Substitutions in a minibinder against a phage envelope protein

The target is a phage envelope protein, with this sequence: MDNHKISVAKACLEGAECNTMNFPQIVGTLMAEGFEGYIIDFRRGAATYYLPDGDSADLPTHKIDVPVSASFDPAPIQAAIKEAQQLVPGYTYAGFCRKVAAAGCAGYVVSFSGRRALYFGRTAETHVEHFPS

The starting binder has this sequence: SLEEEDARLQRELERKAARANAAVRRARRVKARGGSRRERQRALRRLRAAMKRAAKPAIELATRLWYRGLDISGIIAMKLGFQRAVHDLQ

Predicted complex (target, then binder):
């Protein structure tokens, strides 16, 4: 993957972790640079960004300070997603990650071609959030 | 109305973006004249501060448009332009 695309992925990850970009901006930016999607893995502390040809870049994330629960509970995951979408006072990306991890979210897949995010648990249970129509 | 709120945020973002564009131009002039490391770092700090001030209205507008299914490509192009400028000046 060329250095420009890697630098864009790094800037998006930094933007999320420093709360200077939100999810719509990150998705739009990565799509404009030709990415197909990305995956966040909370247990590894890694983000992987994919191109349509199968090439990828793996970047270290900030580690969350809570364990990923063994049980998957979609209700608090959905609630955390709504907080992020509504920009509730005190929202941070780190806070979102802690809440979903405590509810059993081990990570999430964002597919631009699929126009959705898939949150997955240690049990392979999932919750899907579609992009707006 | 939703359109009036969007227009207010758009104007705020445009003002903040103009300040960031001025900071880009200043930083590029420092680099072009062979400015010292201190001068370049100062110009870069000013650019990052201007970008940070633009972040809040950009986040708010992108959220309002995106979740209504509206186009955010202008916000994306602006952000990419500033990120590239920072990368080039590091």
């Amino acid at each position: 993957m060329d250095n420009h695309k890697i630098s864009v992925a790094k800037a998006c990850l930094e933007g999320a972790e420093c709360n200077t970009m939100n999810f719509p901006q990150i998705v739009g930016t990565l799509m404009a640079e030709g990415f197909e999607g990305y995956i966040i893995d909370f247990r590894r502390g890694a983000a992987t960004y994919y191109l349509p040809d199968g090439d990828s870049a793996d970047l270290p994330t900030h580690k969350i300070d809570v364990p990923v629960s063994a049980s998957f509970d979609p209700a608090p995951i959905q609630a955390a997603i709504k907080e992020a979408q509504q920009l509730v006072p005190g929202y941070t990306y780190a806070g979102f990650c802690r809440k979903v991890a405590a509810a059993g979210c081990a990570g999430y897949v964002v597919s631009f071609s699929g126009r959705r995010a898939l949150y997955f648990g240690r049990t392979a249970e999932t919750h899907v959030e579609h992009f707006p129509s | 109305s939703l359109e009036e709120e969007d227009a207010r945020l758009q104007r705020e973002l445009e003002r903040k973006a103009a300040r960031a564009n001025a900071a880009v131009r200043r930083a590029r002039r420092v680099k072009a004249r062979g400015g010292s490391r201190r001068e370049r770092q100062r110009a870069l700090r000013r650019l990052r501060a201007a970008m940070k001030r633009a972040a809040k209205p950009a986040i708010e507008l992108a959220t309002r448009l995106w979740y209504r299914g509206l186009d955010i490509s202008g916000i994306i192009a602006m952000k990419l332009g500033f990120q590239r400028a920072v990368h080039d000046l590091q």

All structures and binding effects here are model predictions, and experiments might show something different.

What does Q83M do, given that binder Gln83 in helix 3 rests against target Ala11? It is expected to enhance affinity greatly, and this candidate becomes the working design. Met83 keeps Ala11 and also reaches target Met21 and Thr29, although binder Ile76 loses Thr29. A flexible nonpolar side chain probably suits this largely hydrophobic patch better than an amide.

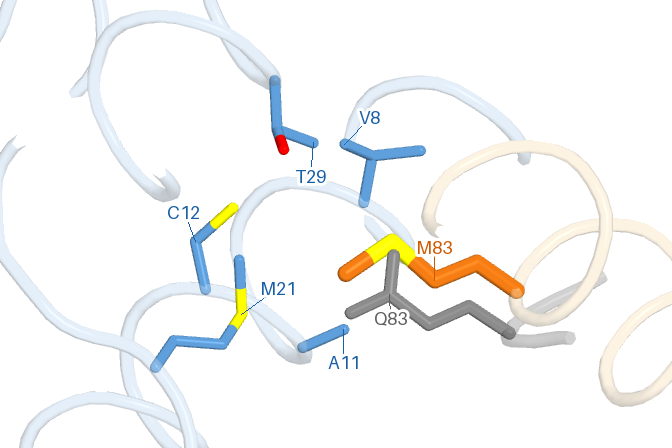
Q83M is shown near target Ala11, Met21 and Thr29, with the old side chain gray, the new one orange and target residues blue. Each close-up shows one of several predicted models, with close polar atoms joined by dashes; a bond that most other predictions lack is treated as absent in the text.

How does A7R fare in helix 1, where binder Ala7 has no lasting contact with the target? It is predicted to be tolerated, with no real change, and is not kept. Arg7 also stays clear of the target, which likely explains the result.

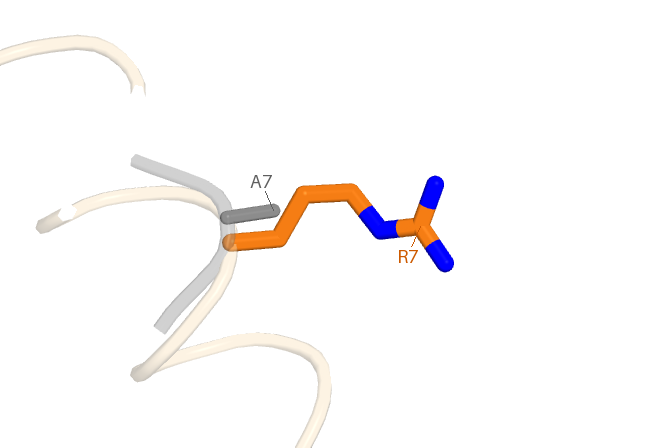
A7R is shown, with no target residue near enough to draw.

What happens with R25E and Y67R, when binder Arg25 lies off the interface and Tyr67 in helix 2 touches target Pro24 and Gln85? The pair is computed to be strongly unfavorable. Glu25 makes no stable contact, and Arg67 only grazes target Gln85, Gln86 and Pro132. Losing an aromatic ring against proline is a plausible cause, though the two substitutions are not separated.

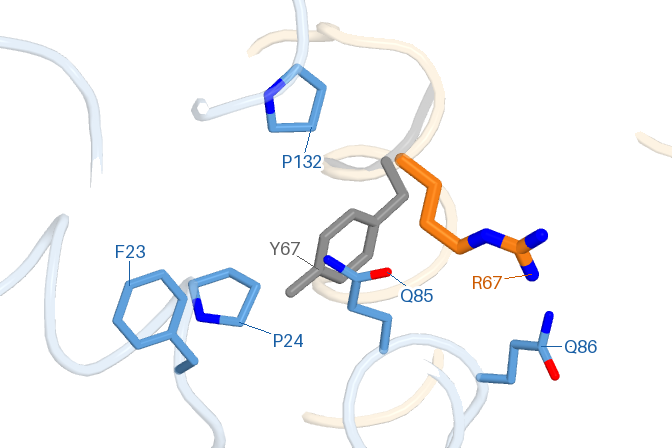
Y67R is shown with target Pro24, Gln85, Gln86 and Pro132.

What follows from W66M and I72W, where binder Trp66 in helix 2 covers target Pro24, Val27, Phe131 and Pro132, and binder Ile72 meets Pro24 from a loop? The candidate is expected to be a much weaker binder. It cannot be placed reliably on the target, so its contacts are unknown. Methionine may cover too little of this nonpolar surface, or tryptophan may crowd the loop.

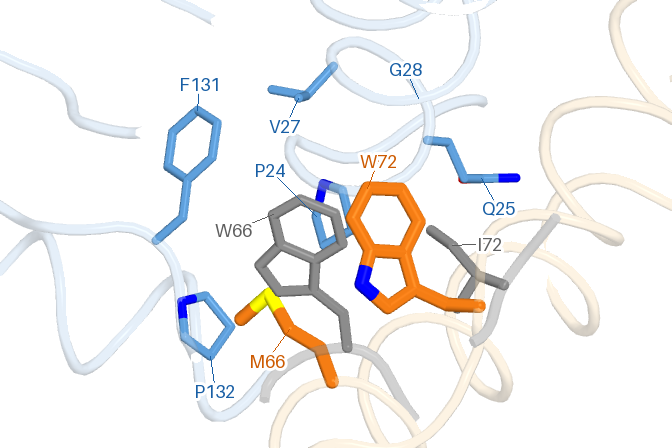
W66M and I72W are overlaid on the working design's pose, near target Pro24, Val27, Phe131 and Pro132.

How do I59H and I72Y compare with the working design, in which Ile59 in helix 2 nestles among target Thr20, Met21, Asn22 and Leu87, and Ile72 touches target Pro24? They are predicted to be very damaging. His59 hydrogen-bonds to target Gln25 and the Thr20 backbone, and Tyr72 to the Pro24 backbone. However, the packing of Ile59 is gone, as are contacts made by binder Ala55, Ala62 and Tyr67. The new bonds apparently cannot repay these losses.

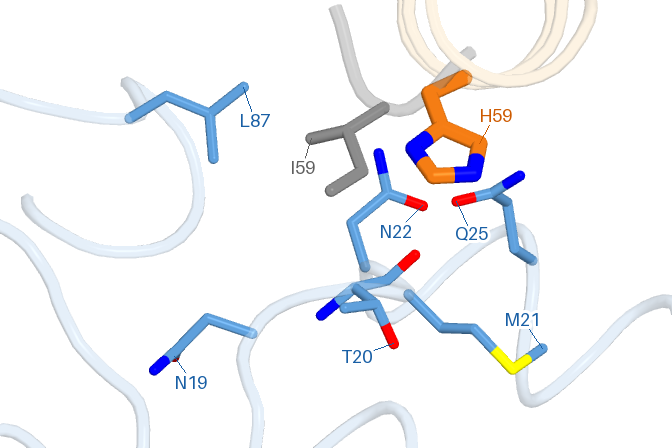
I59H is shown with target Thr20, Met21, Asn22, Gln25 and Leu87.

What about A58S and T63N in helix 2, where Ala58 skims target Gln25, and Thr63 hydrogen-bonds to target Asn22 and touches Leu87? The candidate outperforms the working design in silico and replaces it, so both substitutions join Q83M. Ser58 hydrogen-bonds to Gln25 through its side chain and backbone. Asn63 keeps the threonine's contacts and adds a bond to the target Gln85 backbone, while binder Lys79 trades packing against target Met21 for a bond to the Thr20 backbone. Small polar groups seem to fit here, though neither substitution can be credited alone.

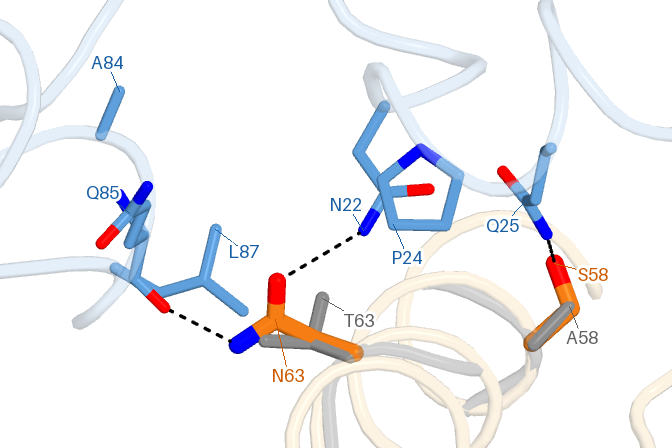
T63N and A58S are shown with target Asn22, Gln25, Gln85 and Leu87.

What comes of A62S and M83F, when binder Ala62 touches target Gln25 and binder Met83 lies against target Ala11, Met21 and Thr29? The pair is predicted to be tolerated but brings no gain, and is not adopted. Ser62 adds hydrogen bonds to target Asn22 and Gln25. Phe83 touches the same residues as methionine, suggesting that the patch accepts either hydrophobic side chain.

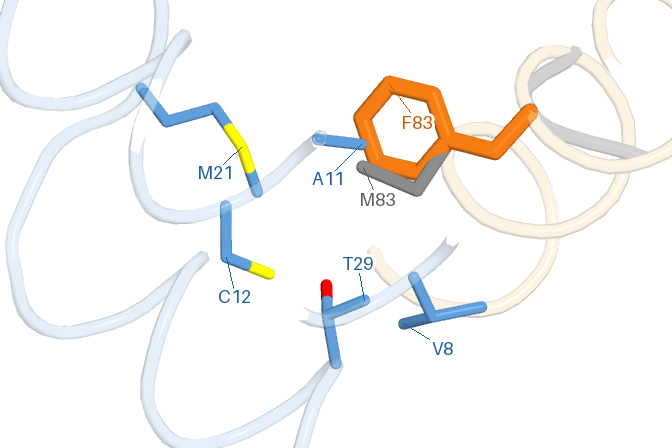
M83F is shown with target Ala11, Met21 and Thr29.

What is the effect of A55L and I72L, where binder Ala55 touches target Thr20 and binder Ile72 touches target Pro24? They are expected to reduce affinity. Both leucines keep those partners, but binder Asn63 loses its bond to Asn22, Tyr67 its contact with Pro24, and Lys79 its bond to Thr20. The altered bulk or shape may nudge neighboring residues out of place.

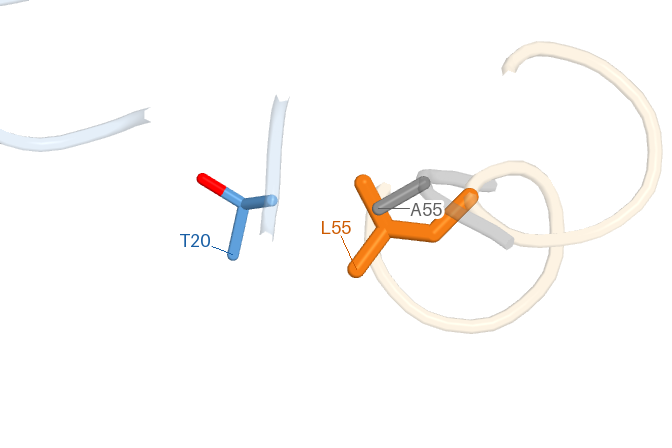
A55L is shown beside target Thr20.

How does helix 3 respond to K79S and L80Y, given that Lys79 bonds to the target Thr20 backbone and Leu80 sits against target Val8, Thr29 and Glu33? The pair is computed to be highly unfavorable. Neither new residue holds a contact, and binder Ser58 loses its backbone bond to target Gln25. Tyrosine may be too large for the leucine site, but the serine could also contribute.

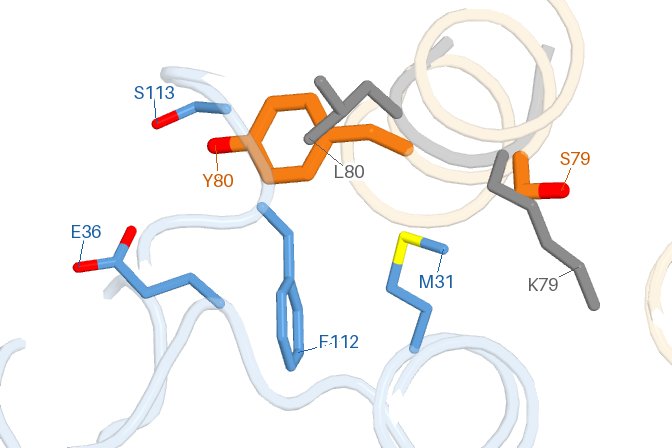
L80Y and K79S are shown with the earlier binder overlaid on the new pose, near target Met31, Glu36, Phe112 and Ser113.

What does A62S do alone, where binder Ala62 meets target Gln25? It is computed to be neutral, and the working design stands. Ser62 again hydrogen-bonds to target Asn22 and Gln25. These bonds perhaps only offset the cost of taking water away from the hydroxyl.

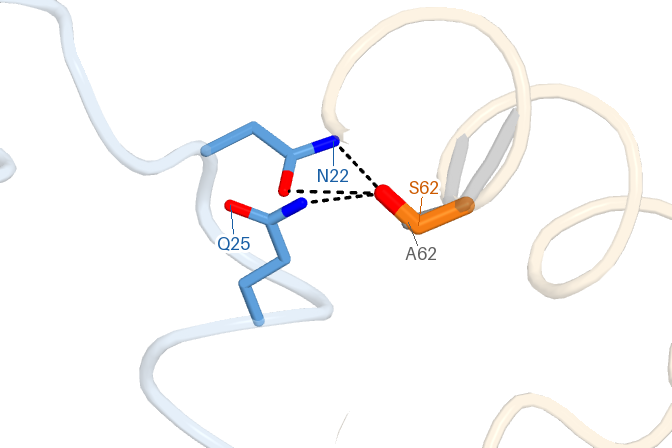
A62S is shown with target Asn22 and Gln25.

What results from N63W and W66V, when binder Asn63 bonds to target Asn22 and Gln85, and binder Trp66 spans the target's Pro24 patch? The candidate underperforms badly in silico. No dependable bound arrangement emerges. A bulky ring in a polar site and a small side chain on a broad nonpolar surface are both possible causes.

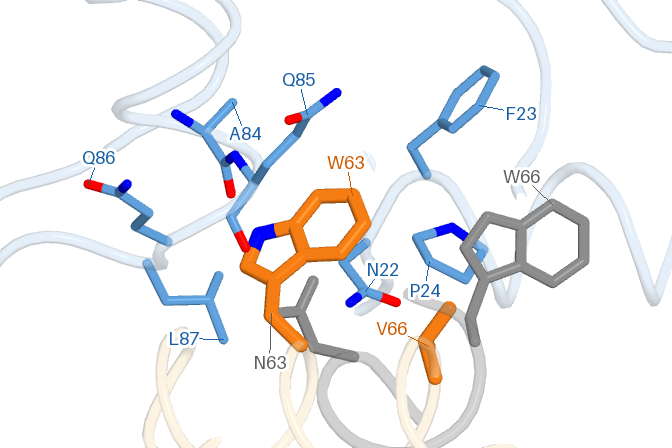
N63W and W66V are overlaid on the working design's pose, near target Asn22, Pro24, Gln85 and Leu87.

How does L80H fare, replacing the binder leucine that touches target Val8, Thr29 and Glu33? It is predicted to be damaging. His80 gains a hydrogen bond to Glu33 but gives up the leucine's packing, which seems to be worth more.

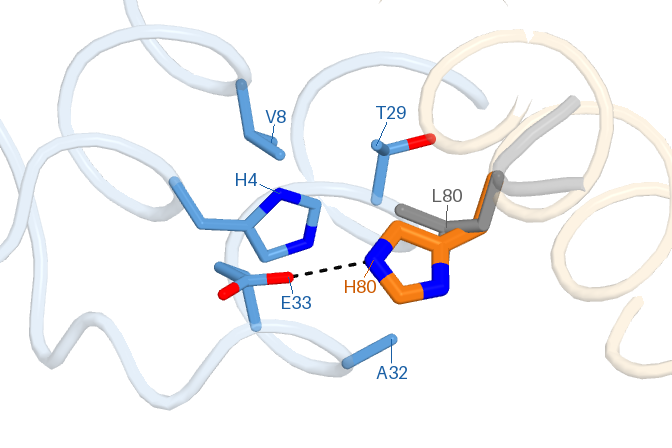
L80H is shown with target Val8, Thr29 and Glu33.

What does I59D do where binder Ile59 contacts target Thr20, Met21, Asn22 and Leu87? It is expected to reduce affinity sharply. Asp59 adds hydrogen bonds to target Gln25 and the Asn22 backbone but no longer reaches Thr20 or Leu87, and binder Asn63 and Lys79 lose their bonds to Asn22 and Thr20. Partly burying a charge in place of a hydrocarbon is probably costly.

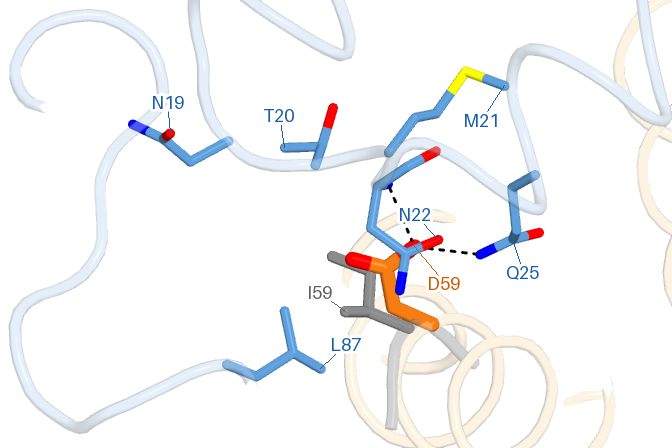
I59D is shown with target Thr20, Met21, Asn22, Gln25 and Leu87.

And what of I59E at that same site, paired with I76T, where binder Ile76 in helix 3 lies along target Gln25, Gly28 and Thr29? This candidate is expected to be a far weaker binder. Glu59 retains only target Asn22, Thr76 retains only Gly28, and binder Ser58 loses its bonds to Gln25. Both substitutions remove nonpolar surface, so either could be responsible.

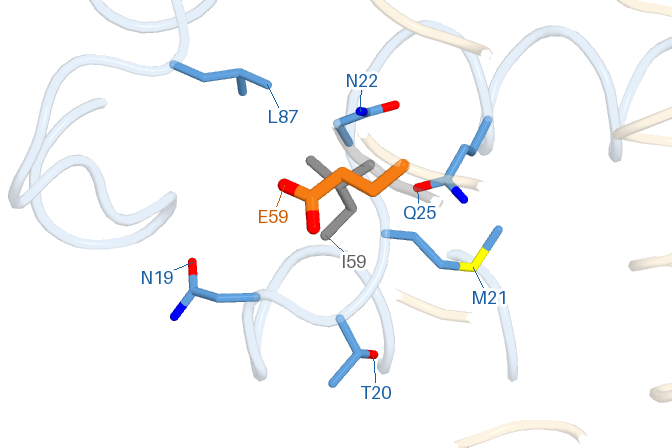
I59E is shown with target Thr20, Met21, Asn22 and Leu87.

What happens when K79L replaces the binder lysine that bonds to the target Thr20 backbone? The substitution is predicted to be severely damaging. The binder's position on the target becomes uncertain, so contacts cannot explain the result.

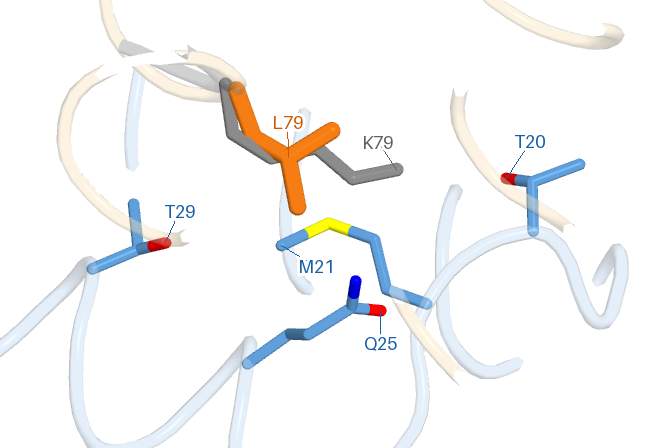
K79L is overlaid on the working design's pose, near target Thr20, Met21, Gln25 and Thr29.

How do K79T and R84S compare, replacing that same lysine and binder Arg84, which just brushes target His4? They are predicted to be tolerated, leaving the working design in place. Thr79 lightly touches target Met21, Gln25 and Thr29, Ser84 has no lasting partner, and binder Ser58 loses its bonds to Gln25. The hydrogen bonds of Lys79 and Ser58 thus appear dispensable, at least in this candidate.

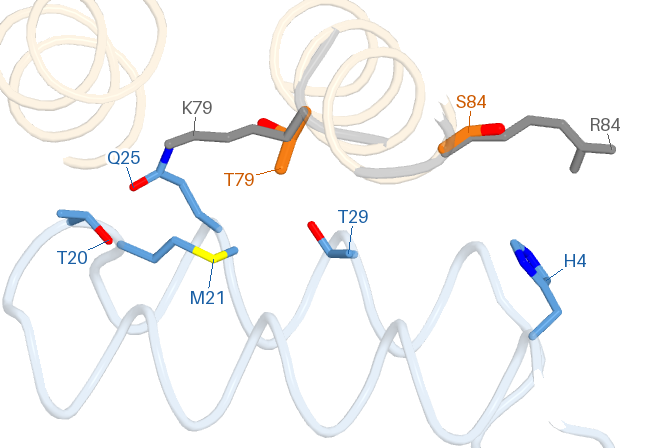
K79T and R84S are shown with target His4, Thr20, Met21, Gln25 and Thr29.

What does I59Q do, putting a neutral amide where binder Ile59 meets target Thr20, Met21, Asn22 and Leu87? It is computed to be unfavorable. Gln59 keeps most of those contacts and bonds to the target Asn19 backbone, but it misses Leu87, and binder Ser58, Asn63 and Lys79 lose hydrogen bonding. Retained packing and the lack of charge may explain why it costs less than aspartate.

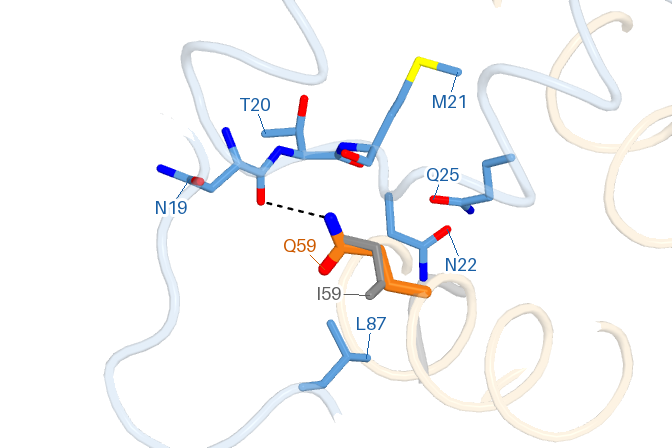
I59Q is shown with target Asn19, Thr20, Met21, Asn22 and Leu87.

The best design overall carries A58S, T63N and Q83M, and is expected to be a much stronger binder than the start: SLEEEDARLQRELERKAARANAAVRRARRVKARGGSRRERQRALRRLRAAMKRAAKPSIELANRLWYRGLDISGIIAMKLGFMRAVHDLQ

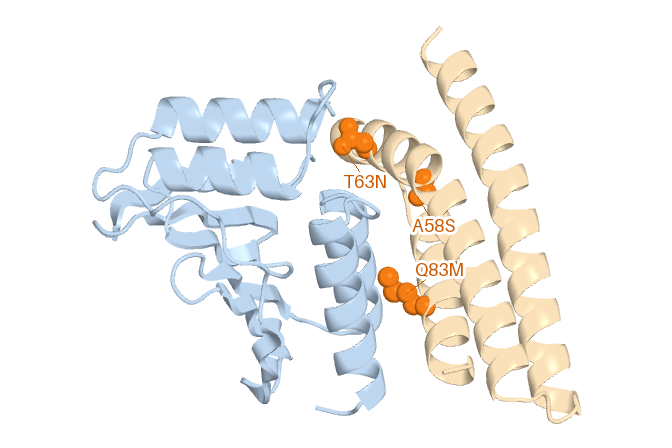
The final complex is shown with the target pale blue, the binder pale orange and the side chains at A58S, T63N and Q83M as orange spheres.

For this target, the predictions favor hydrophobic packing from binder helices 2 and 3. Position 83 does well with methionine against target Ala11, Met21 and Thr29, and appears to accept phenylalanine. Position 59 prefers isoleucine to every polar or charged replacement tried against the target's Thr20 to Asn22 loop, and position 80 prefers leucine to histidine. The binder's aromatic Trp66 and Tyr67, aliphatic Ile72 and Ile76, and small Ala55 also seem worth keeping, though that evidence comes from paired substitutions.

Beside this packing, the predictions favor the small polar pair Ser58 and Asn63, facing target Gln25, Asn22 and the Gln85 backbone. Binder positions 7, 62 and 84 show some freedom, and position 79 accepts lysine or, alongside R84S, threonine. The predictions argue against leucine at 79 and, most consistently, against giving up nonpolar packing to gain a hydrogen bond.